The target is a DUF4318 domain-containing protein from unclassified Bacillota, and the sequence shown may be one domain of it.

Target sequence: MLKEFKELFSKLTTGVITIELDERYDDKTDLTNAVALYLTEEGSQCEVIDKDTIVVDGFHYTVNEKIIYSRIPFQQVVLRKIKE

The site spans two helices, an exposed β-strand and the loops beside them, with a mix of hydrophobic and acidic side chains. The binder is a nanobody (VHH), numbered sequentially along its chain rather than by an antibody convention.

Starting sequence: QVQLVESGGGVVQPGRSLRLSCAASGSGGILYSMGWYRQAPGKQRELVASILIRSGGTNYADSVKGRFTISRDNSKNTMYLQMNSLKPEDTAVYYCYAGYMTPLSPNVIRLRRYWGQGTQVTVSS

Predicted starting complex, target first:
């Protein structure tokens, strides 16, 4: 396992990770589905619960778009683990 | 910058086979996944097959399951799609993609997808 993959999985299981996407999604449901697809393609088991919530490898996370006052085209999404 | 080079498309008769290749080169971070999408005229782009680099896990569209096989050479960033028992409904432009991860900081990961220019597959008598 590459070190970066191990660190990604560790951060997903321990709390908060930010994912910078290479495209912008205007609709929250589309954003959440895109995040789940990316995580699935990277080896996680994902289920979308609703526009704001996904299950990743058995743990629930909120999906929040980070507001960026920026000149760049990239969208950032914050996954925060829901405690219990 | 990542460059994807596709090959193997063409015109074939129904029931024949084709093998597509896609080679990823350049520097885009850590390669996670590769796969194929296709788009037929008047239809939305659809996933055909994908393979995860780390686990080797594969995924196929129902319409190609049992006929198409995706594989990768572990010593190269080259992916193959073996397309057997081709049907007229497989006619489409096939696009390979490669997904990369770049850690930007301890808590921030950038995901990027790179796309080939597409290769035409035409199944017609």
């Amino acid at each position: 396992m590459l070190k970066e993959f191990k660190e990604l999985f560790s951060k997903l299981t321990t709390g908060v990770i930010t994912i910078e996407l290479d495209e912008r999604y205007d609709d929250k449901t589309d954003l959440t589905n895109a995040v789940a697809l990316y995580l699935t393609e990277e080896g996680s088991q994902c289920e979308v619960i609703d526009k704001d919530t996904i299950v990743v490898d058995g743990f629930h996370y909120t999906v929040n778009e980070k507001i960026i006052y920026s000149r760049i085209p990239f969208q950032q999404v914050v996954l925060r683990k829901i405690k219990e | 910058q990542v460059q994807l080079v596709e090959s193997g498309g063409g015109v074939v008769q129904p029931g024949r086979s084709l093998r597509l290749s896609c080679a990823a080169s350049g520097s885009g971070g850590i390669l996670y996944s590769m796969g194929w999408y296709r788009q037929a005229p008047g239809k939305q782009r659809e996933l055909v097959a994908s393979i995860l680099i780390r686990s080797g896990g594969t995924n196929y569209a129902d319409s190609v399951k049992g006929r198409f096989t995706i594989s990768r050479d572990n010593s190269k960033n080259t992916m193959y799609l073996q397309m057997n028992s081709l049907k007229p409904e497989d006619t489409a432009v096939y696009y390979c993609y490669a997904g990369y991860m770049t850690p930007l900081s301890p808590n921030v990961i950038r995901l990027r997808r790179y796309w080939g220019q597409g290769t035409q597959v035409t199944v017609s008598s």

Every structure here is a computed model of the two proteins together, and every binding outcome is a prediction rather than a measurement. Each variant is compared with the parent sequence, the best design up to that point. Edits are always to the binder. The first parent is the starting sequence, which the model cannot place on the target with confidence.

## Variant 1

What follows from Y97->S, L104->G and R110->E, all in CDR3?

Result: The calculation disfavors this variant. The edits remove two large side chains and reverse a charge, but neither sequence has a reliable pose, so contacts cannot explain the decline.

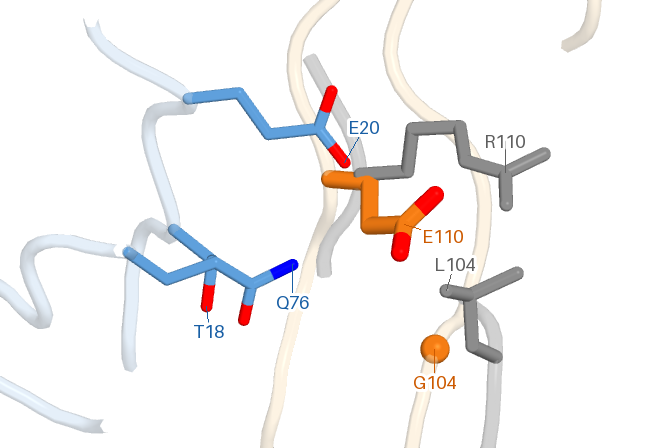
R110->E and L104->G near target T18, E20 and Q76, with the old binder laid onto the new pose; old side chains are gray, new ones orange and target residues blue. These views use one predicted model apiece and draw its polar contacts as dashes; some don't hold up in repeat predictions, and the text doesn't count them.

## Variant 2

How does N107->Y in CDR3 fare?

Result: It is less likely to bind, by the model. A small amide becomes an aromatic ring, and the binder's placement stays uncertain, leaving no structural explanation.

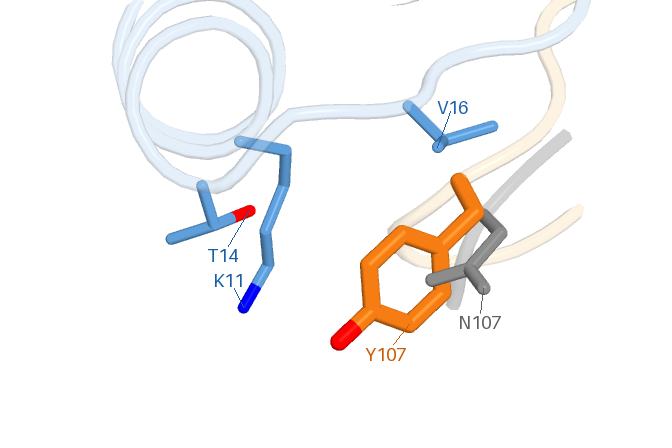
N107->Y with target K11, T14 and V16.

## Variant 3

What is the effect of I30->Y in CDR1, R54->H in CDR2 and Y97->Q in CDR3?

Result: The calculation rates the variant about level with the parent, which is kept. A pose does emerge, with binder Y30 against target M1 and F5, and binder H54 against target L2, while Q97 makes no lasting contact. Reaching these hydrophobic residues brings no net gain here.

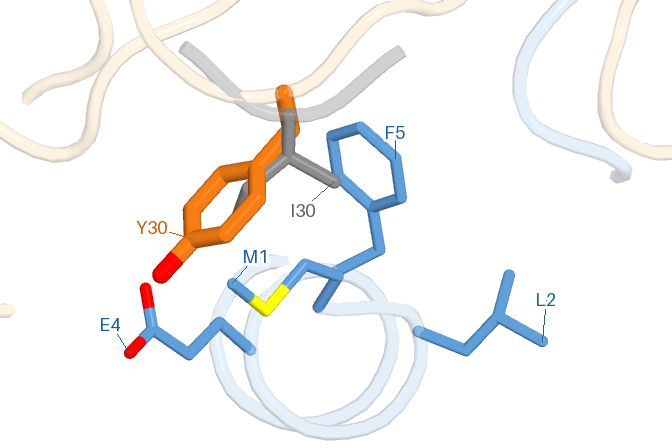
I30->Y with target M1, L2, E4 and F5.

## Variant 4

Does R112->K in CDR3 make a difference?

Result: The edit is disfavored by the calculation. Lysine keeps the positive charge but has fewer hydrogen-bond donors than arginine. With no dependable pose before or after, it is unclear whether that matters.

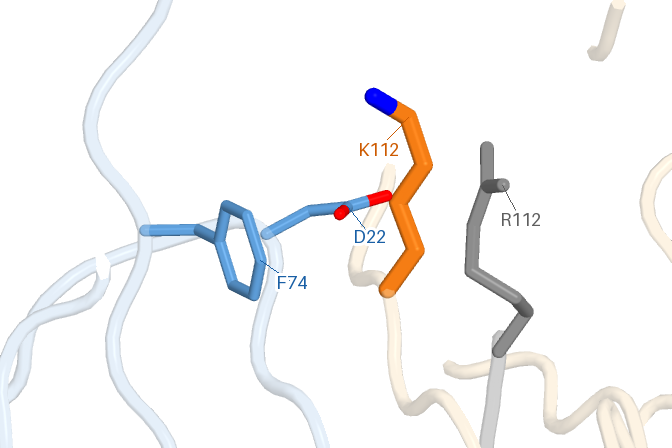
R112->K with target D22 and F74.

## Variant 5

What does L31->W do in CDR1?

Result: By the model, binding is about as likely as before. The large ring of W31 finds no consistent partner on the target, and the parent is retained.

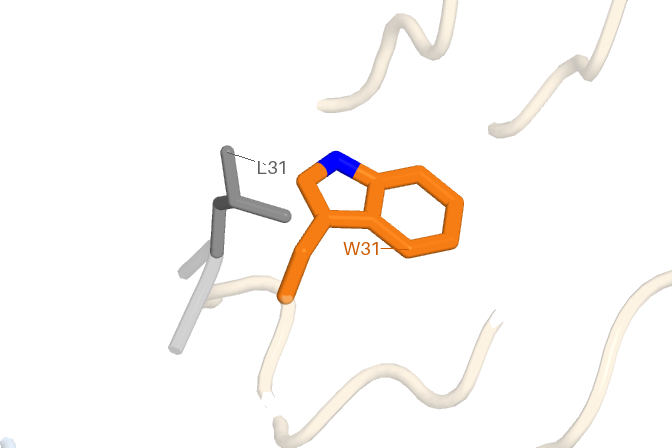
L31->W, with no target residue close enough to draw.

## Variant 6

How do the adjacent CDR3 edits I109->R, R110->T and L111->S fare?

Result: Together they make binding less likely, by the model. Two hydrophobic side chains become polar, but the pose remains unresolved and no single edit can be blamed.

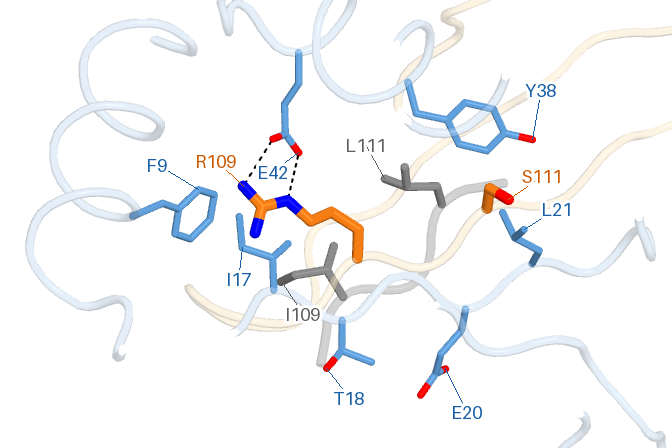
I109->R and L111->S with target F9, I17, T18, E20, L21, Y38 and E42.

## Variant 7

What comes of I30->A and S33->T in CDR1, with N107->Q in CDR3?

Result: The combination is disfavored by the calculation. These modest changes in size yield no trustworthy complex from which to read a cause. The starting sequence is still the parent.

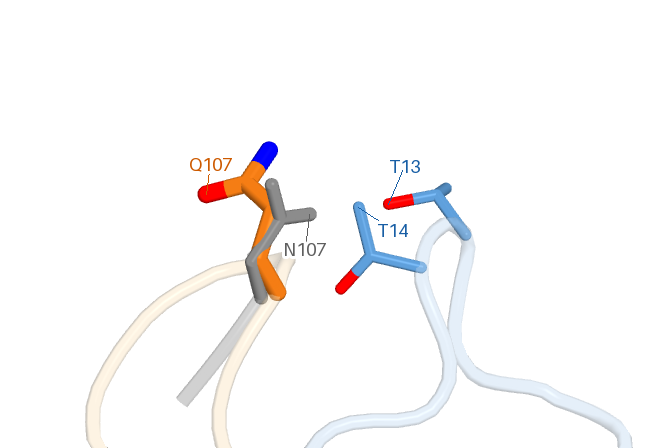
N107->Q near target T13 and T14, with the old binder laid onto the new pose.

## Variant 8

What follows from T102->E, S105->G and R110->Y in CDR3?

Result: The calculation strongly favors this variant, and it becomes the parent sequence. The binder now has a defined pose, in which Y110 lies against target E20 and hydrogen-bonds to both E20 and Q76. Tyrosine can supply a flat packing surface and a hydroxyl at once.

Binder E102 and G105 have no stable contact with the target, though they could influence the loop's shape. This comparison alone cannot divide the credit among the three edits.

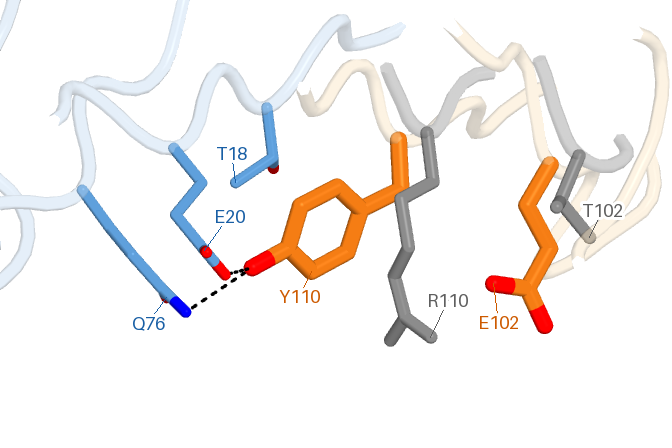
R110->Y and T102->E, with target T18, E20 and Q76 drawn and the old binder laid onto the new pose.

## Variant 9

What happens with Y110->R alone, which restores the starting residue at this CDR3 position?

Result: The variant is less likely to bind, by the model, so Y110 stays. Arginine still rests on target E20 and forms a salt bridge with it, but the hydrogen bond to Q76 disappears and the pose moves. Binder N107 trades its backbone pairing with target V16 for one with T18, while binder V108 and I109 pick up target T18 and I19. Binder S33 and L47 lose their contacts with target E42 and E41, respectively.

CDR3 appears to slide along the target strand. In this background, tyrosine may hold the alignment better than a complementary charge does.

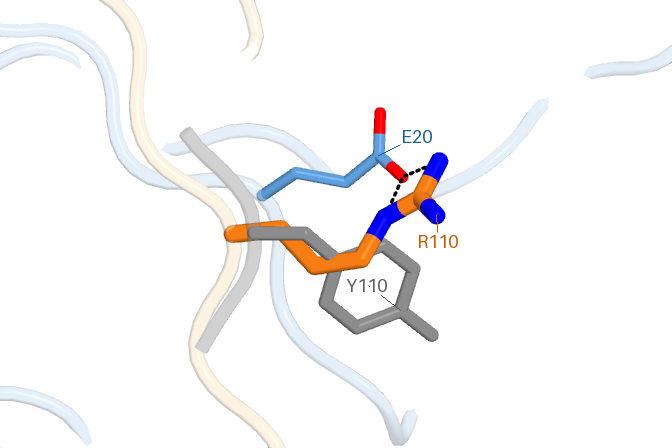
Y110->R near target E20, with the old binder laid onto the new pose.

## Variant 10

How does Y110->R fare alongside I109->S in CDR3 and Y32->H in CDR1?

Result: The calculation has no real preference between this variant and the parent, which is kept. Binder H32 preserves the tyrosine's packing on target F5 and E42 and adds a hydrogen bond to E42. Binder S109 gives up the isoleucine's packing on target F9, L12 and I17 but keeps the backbone bonds to V16 and T18. R110 again forms a salt bridge with target E20.

Since Y110->R alone is disfavored, the other edits seem to compensate, perhaps through the new hydrogen bond. Neither Y110 nor I109 is indispensable in every context.

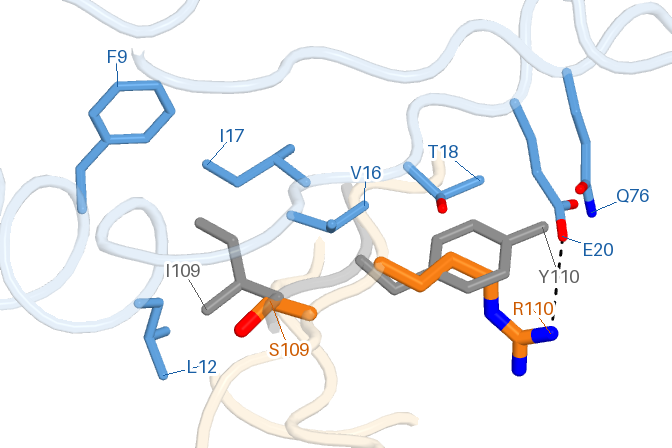
I109->S and Y110->R with target F9, L12, V16, I17, T18, E20 and Q76.

## Variant 11

What is the effect of V108->S in CDR3?

Result: Binding is more likely, by the model, and S108 is carried forward. Valine only grazes target L12 and V16, and serine just brushes those two and T13. Elsewhere, binder M101 gains contact with target L12, and binder L52 leaves target G43.

These contacts do not clearly explain the gain. A small polar residue may simply suit a position that buries so little against the target.

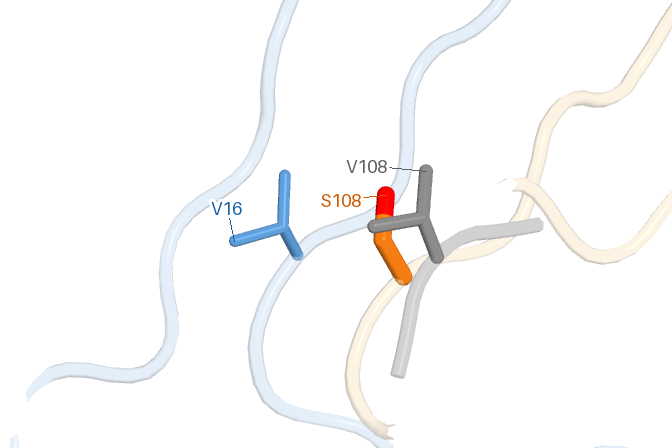
V108->S with target V16.

## Variant 12

What does P103->I do in CDR3?

Result: It is favored by the calculation and joins the parent sequence. Proline has no persistent target contact, whereas isoleucine packs against target F9 and L12. The neighbors rearrange: binder M101 moves from target L8 and L12 to F5 and F9, and binder I30 reaches F9 as binder I109 leaves it.

The branched side chain probably covers this hydrophobic patch more fully. Removing proline's backbone constraint may also help.

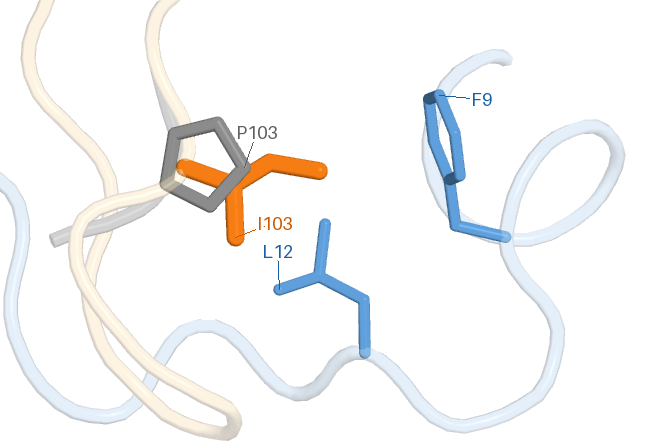
P103->I with target F9 and L12.

## Variant 13

How does I109->T in CDR3 fare?

Result: The calculation disfavors it, and I109 remains. Threonine keeps the backbone bonds to target V16 and T18, but touches L8 in place of the isoleucine's partners F5, L12 and I17. Binder I30 and M101 both lose target F9, with M101 turning to L2 and L8.

A smaller, polar side chain plausibly supports this hydrophobic cluster less well. That cost may depend on context, since serine is tolerated here among the other edits of variant 10.

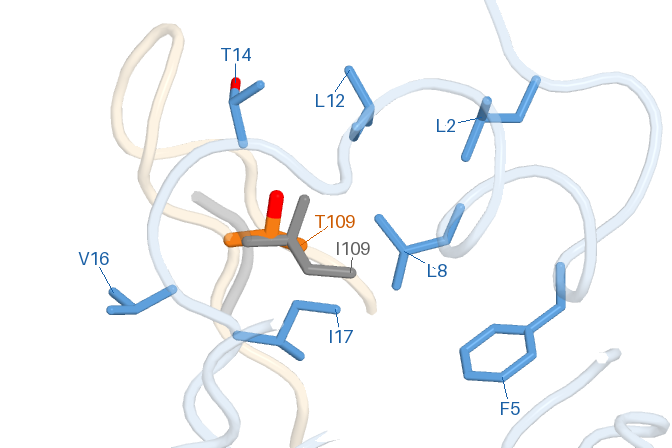
I109->T with target L2, F5, L8, L12, T14, V16 and I17.

## Variant 14

What comes of P106->E, S108->E and I109->V in CDR3?

Result: By the model, this variant is less likely to bind, and it is set aside. E106 loses the hydrogen bonds that the proline's backbone makes with target T13, and the neighboring binder N107 loses its own bond to T13. E108 settles against target V16. V109 keeps its backbone pairing and its contact with target I17, but not F5 or L12. Binder I30 and I103 also come away from target F9.

Both the turn and the hydrophobic cluster seem to loosen, though the share of each edit is unknown.

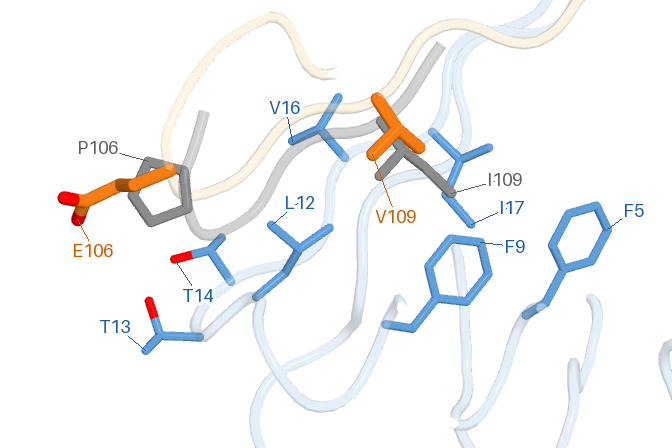
I109->V and P106->E with target F5, F9, L12, T13, T14, V16 and I17.

## Variant 15

Does S33->G in CDR1 make a difference?

Result: It is disfavored by the calculation, so S33 is kept. Serine hydrogen-bonds to target E42, and glycine has no side chain with which to do so. Binder Y32 gains a bond to E42, but apparently this does not make up for the missing hydroxyl or for glycine's added flexibility.

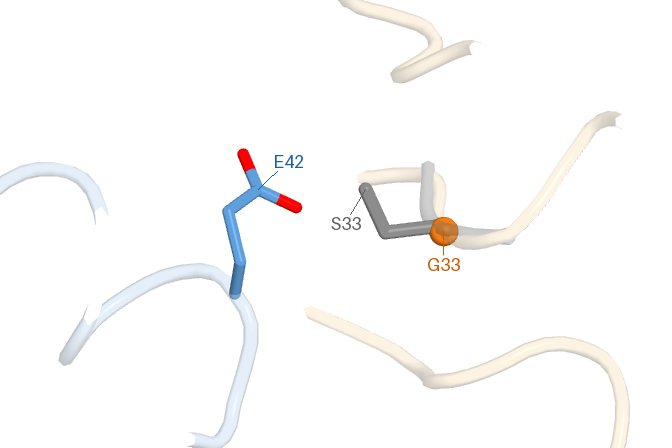
S33->G with target E42.

## Variant 16

What follows from L52->T in CDR2, with S108->Y and Y110->H in CDR3?

Result: The variant is far less likely to bind, by the model, and is dropped. It no longer has a credible pose. In the parent, binder L52 rests on target G43, S108 skims target T13 and V16, and Y110 packs on target T18 and E20 while hydrogen-bonding to E20 and Q76.

Histidine may be too short to reproduce those bonds, and tyrosine at 108 may crowd the strand. The three effects cannot be separated.

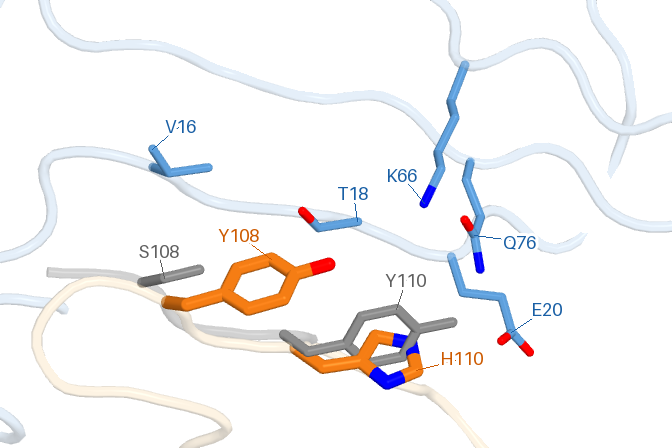
Y110->H and S108->Y near target V16, T18, E20, K66 and Q76, with the variant laid onto the earlier design's pose.

## Variant 17

What is the effect of G105->Y in CDR3?

Result: The calculation disfavors the edit, and G105 stays. Glycine lightly touches target L12, while tyrosine finds no regular partner. Binder I30 shifts from target F9 to F5, binder R54 moves from target L8 to F5, and binder I103 gains L8. Framework Y37 loses its packing on target E41.

Glycine may allow a loop shape that larger residues resist, although the contacts do not establish this.

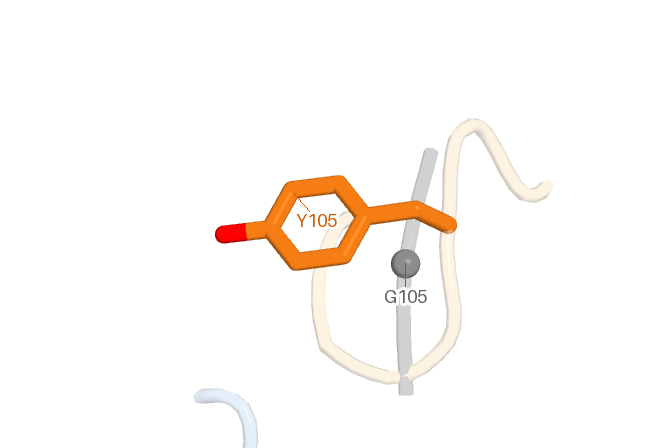
G105->Y, with no target residue close enough to draw.

## The resulting design

The best design is variant 12, which carries T102->E, P103->I, S105->G, V108->S and R110->Y. By the model, it is far more likely to bind than the starting sequence, and its interface is predicted with confidence.

Final sequence: QVQLVESGGGVVQPGRSLRLSCAASGSGGILYSMGWYRQAPGKQRELVASILIRSGGTNYADSVKGRFTISRDNSKNTMYLQMNSLKPEDTAVYYCYAGYMEILGPNSIYLRRYWGQGTQVTVSS

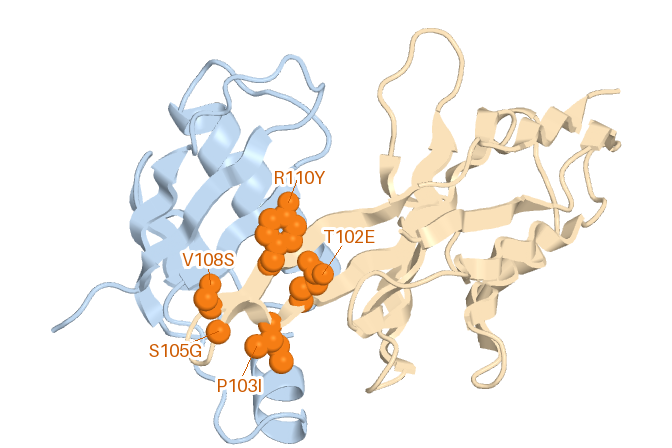
The whole final complex, with the target pale blue, the binder pale orange and the side chains that differ from the start as orange spheres.

## What this target wants

The predictions favor a CDR3 that runs along the target's exposed strand. Binder N107, I109 and L111 pair backbone to backbone with target G15, V16, T18 and E20, while binder P106 and N107 hold target T13. At binder position 110, tyrosine is the preferred residue, packing on the strand and bonding to target E20 and Q76.

Beside the strand, the model favors hydrophobic side chains. Binder I30, Y32, M101, I103 and I109 cover the patch around target F5, F9 and L12, and binder L111 contacts target M1, I17, I19 and Y38. Single edits support isoleucine at both 103 and 109.

The acidic residues are met by hydrogen-bond donors and positive charges. Binder S33 bonds to target E42, and framework Y37 and W115 bond to target E41 and D22, respectively. Binder R112 forms a salt bridge with target E20, and binder R113 with E41 and E42. Of these, only S33 is tested alone in this pose.

Small residues are favored where the loop hardly meets the target, with glycine at 105 and serine at 108. The predictions argue against bulk at 105, against removing the hydroxyl at 33, and against threonine at 109 or arginine at 110 as lone edits. Large residues at 108 and the loss of P106 also call for caution, though they appear only in combination with other edits.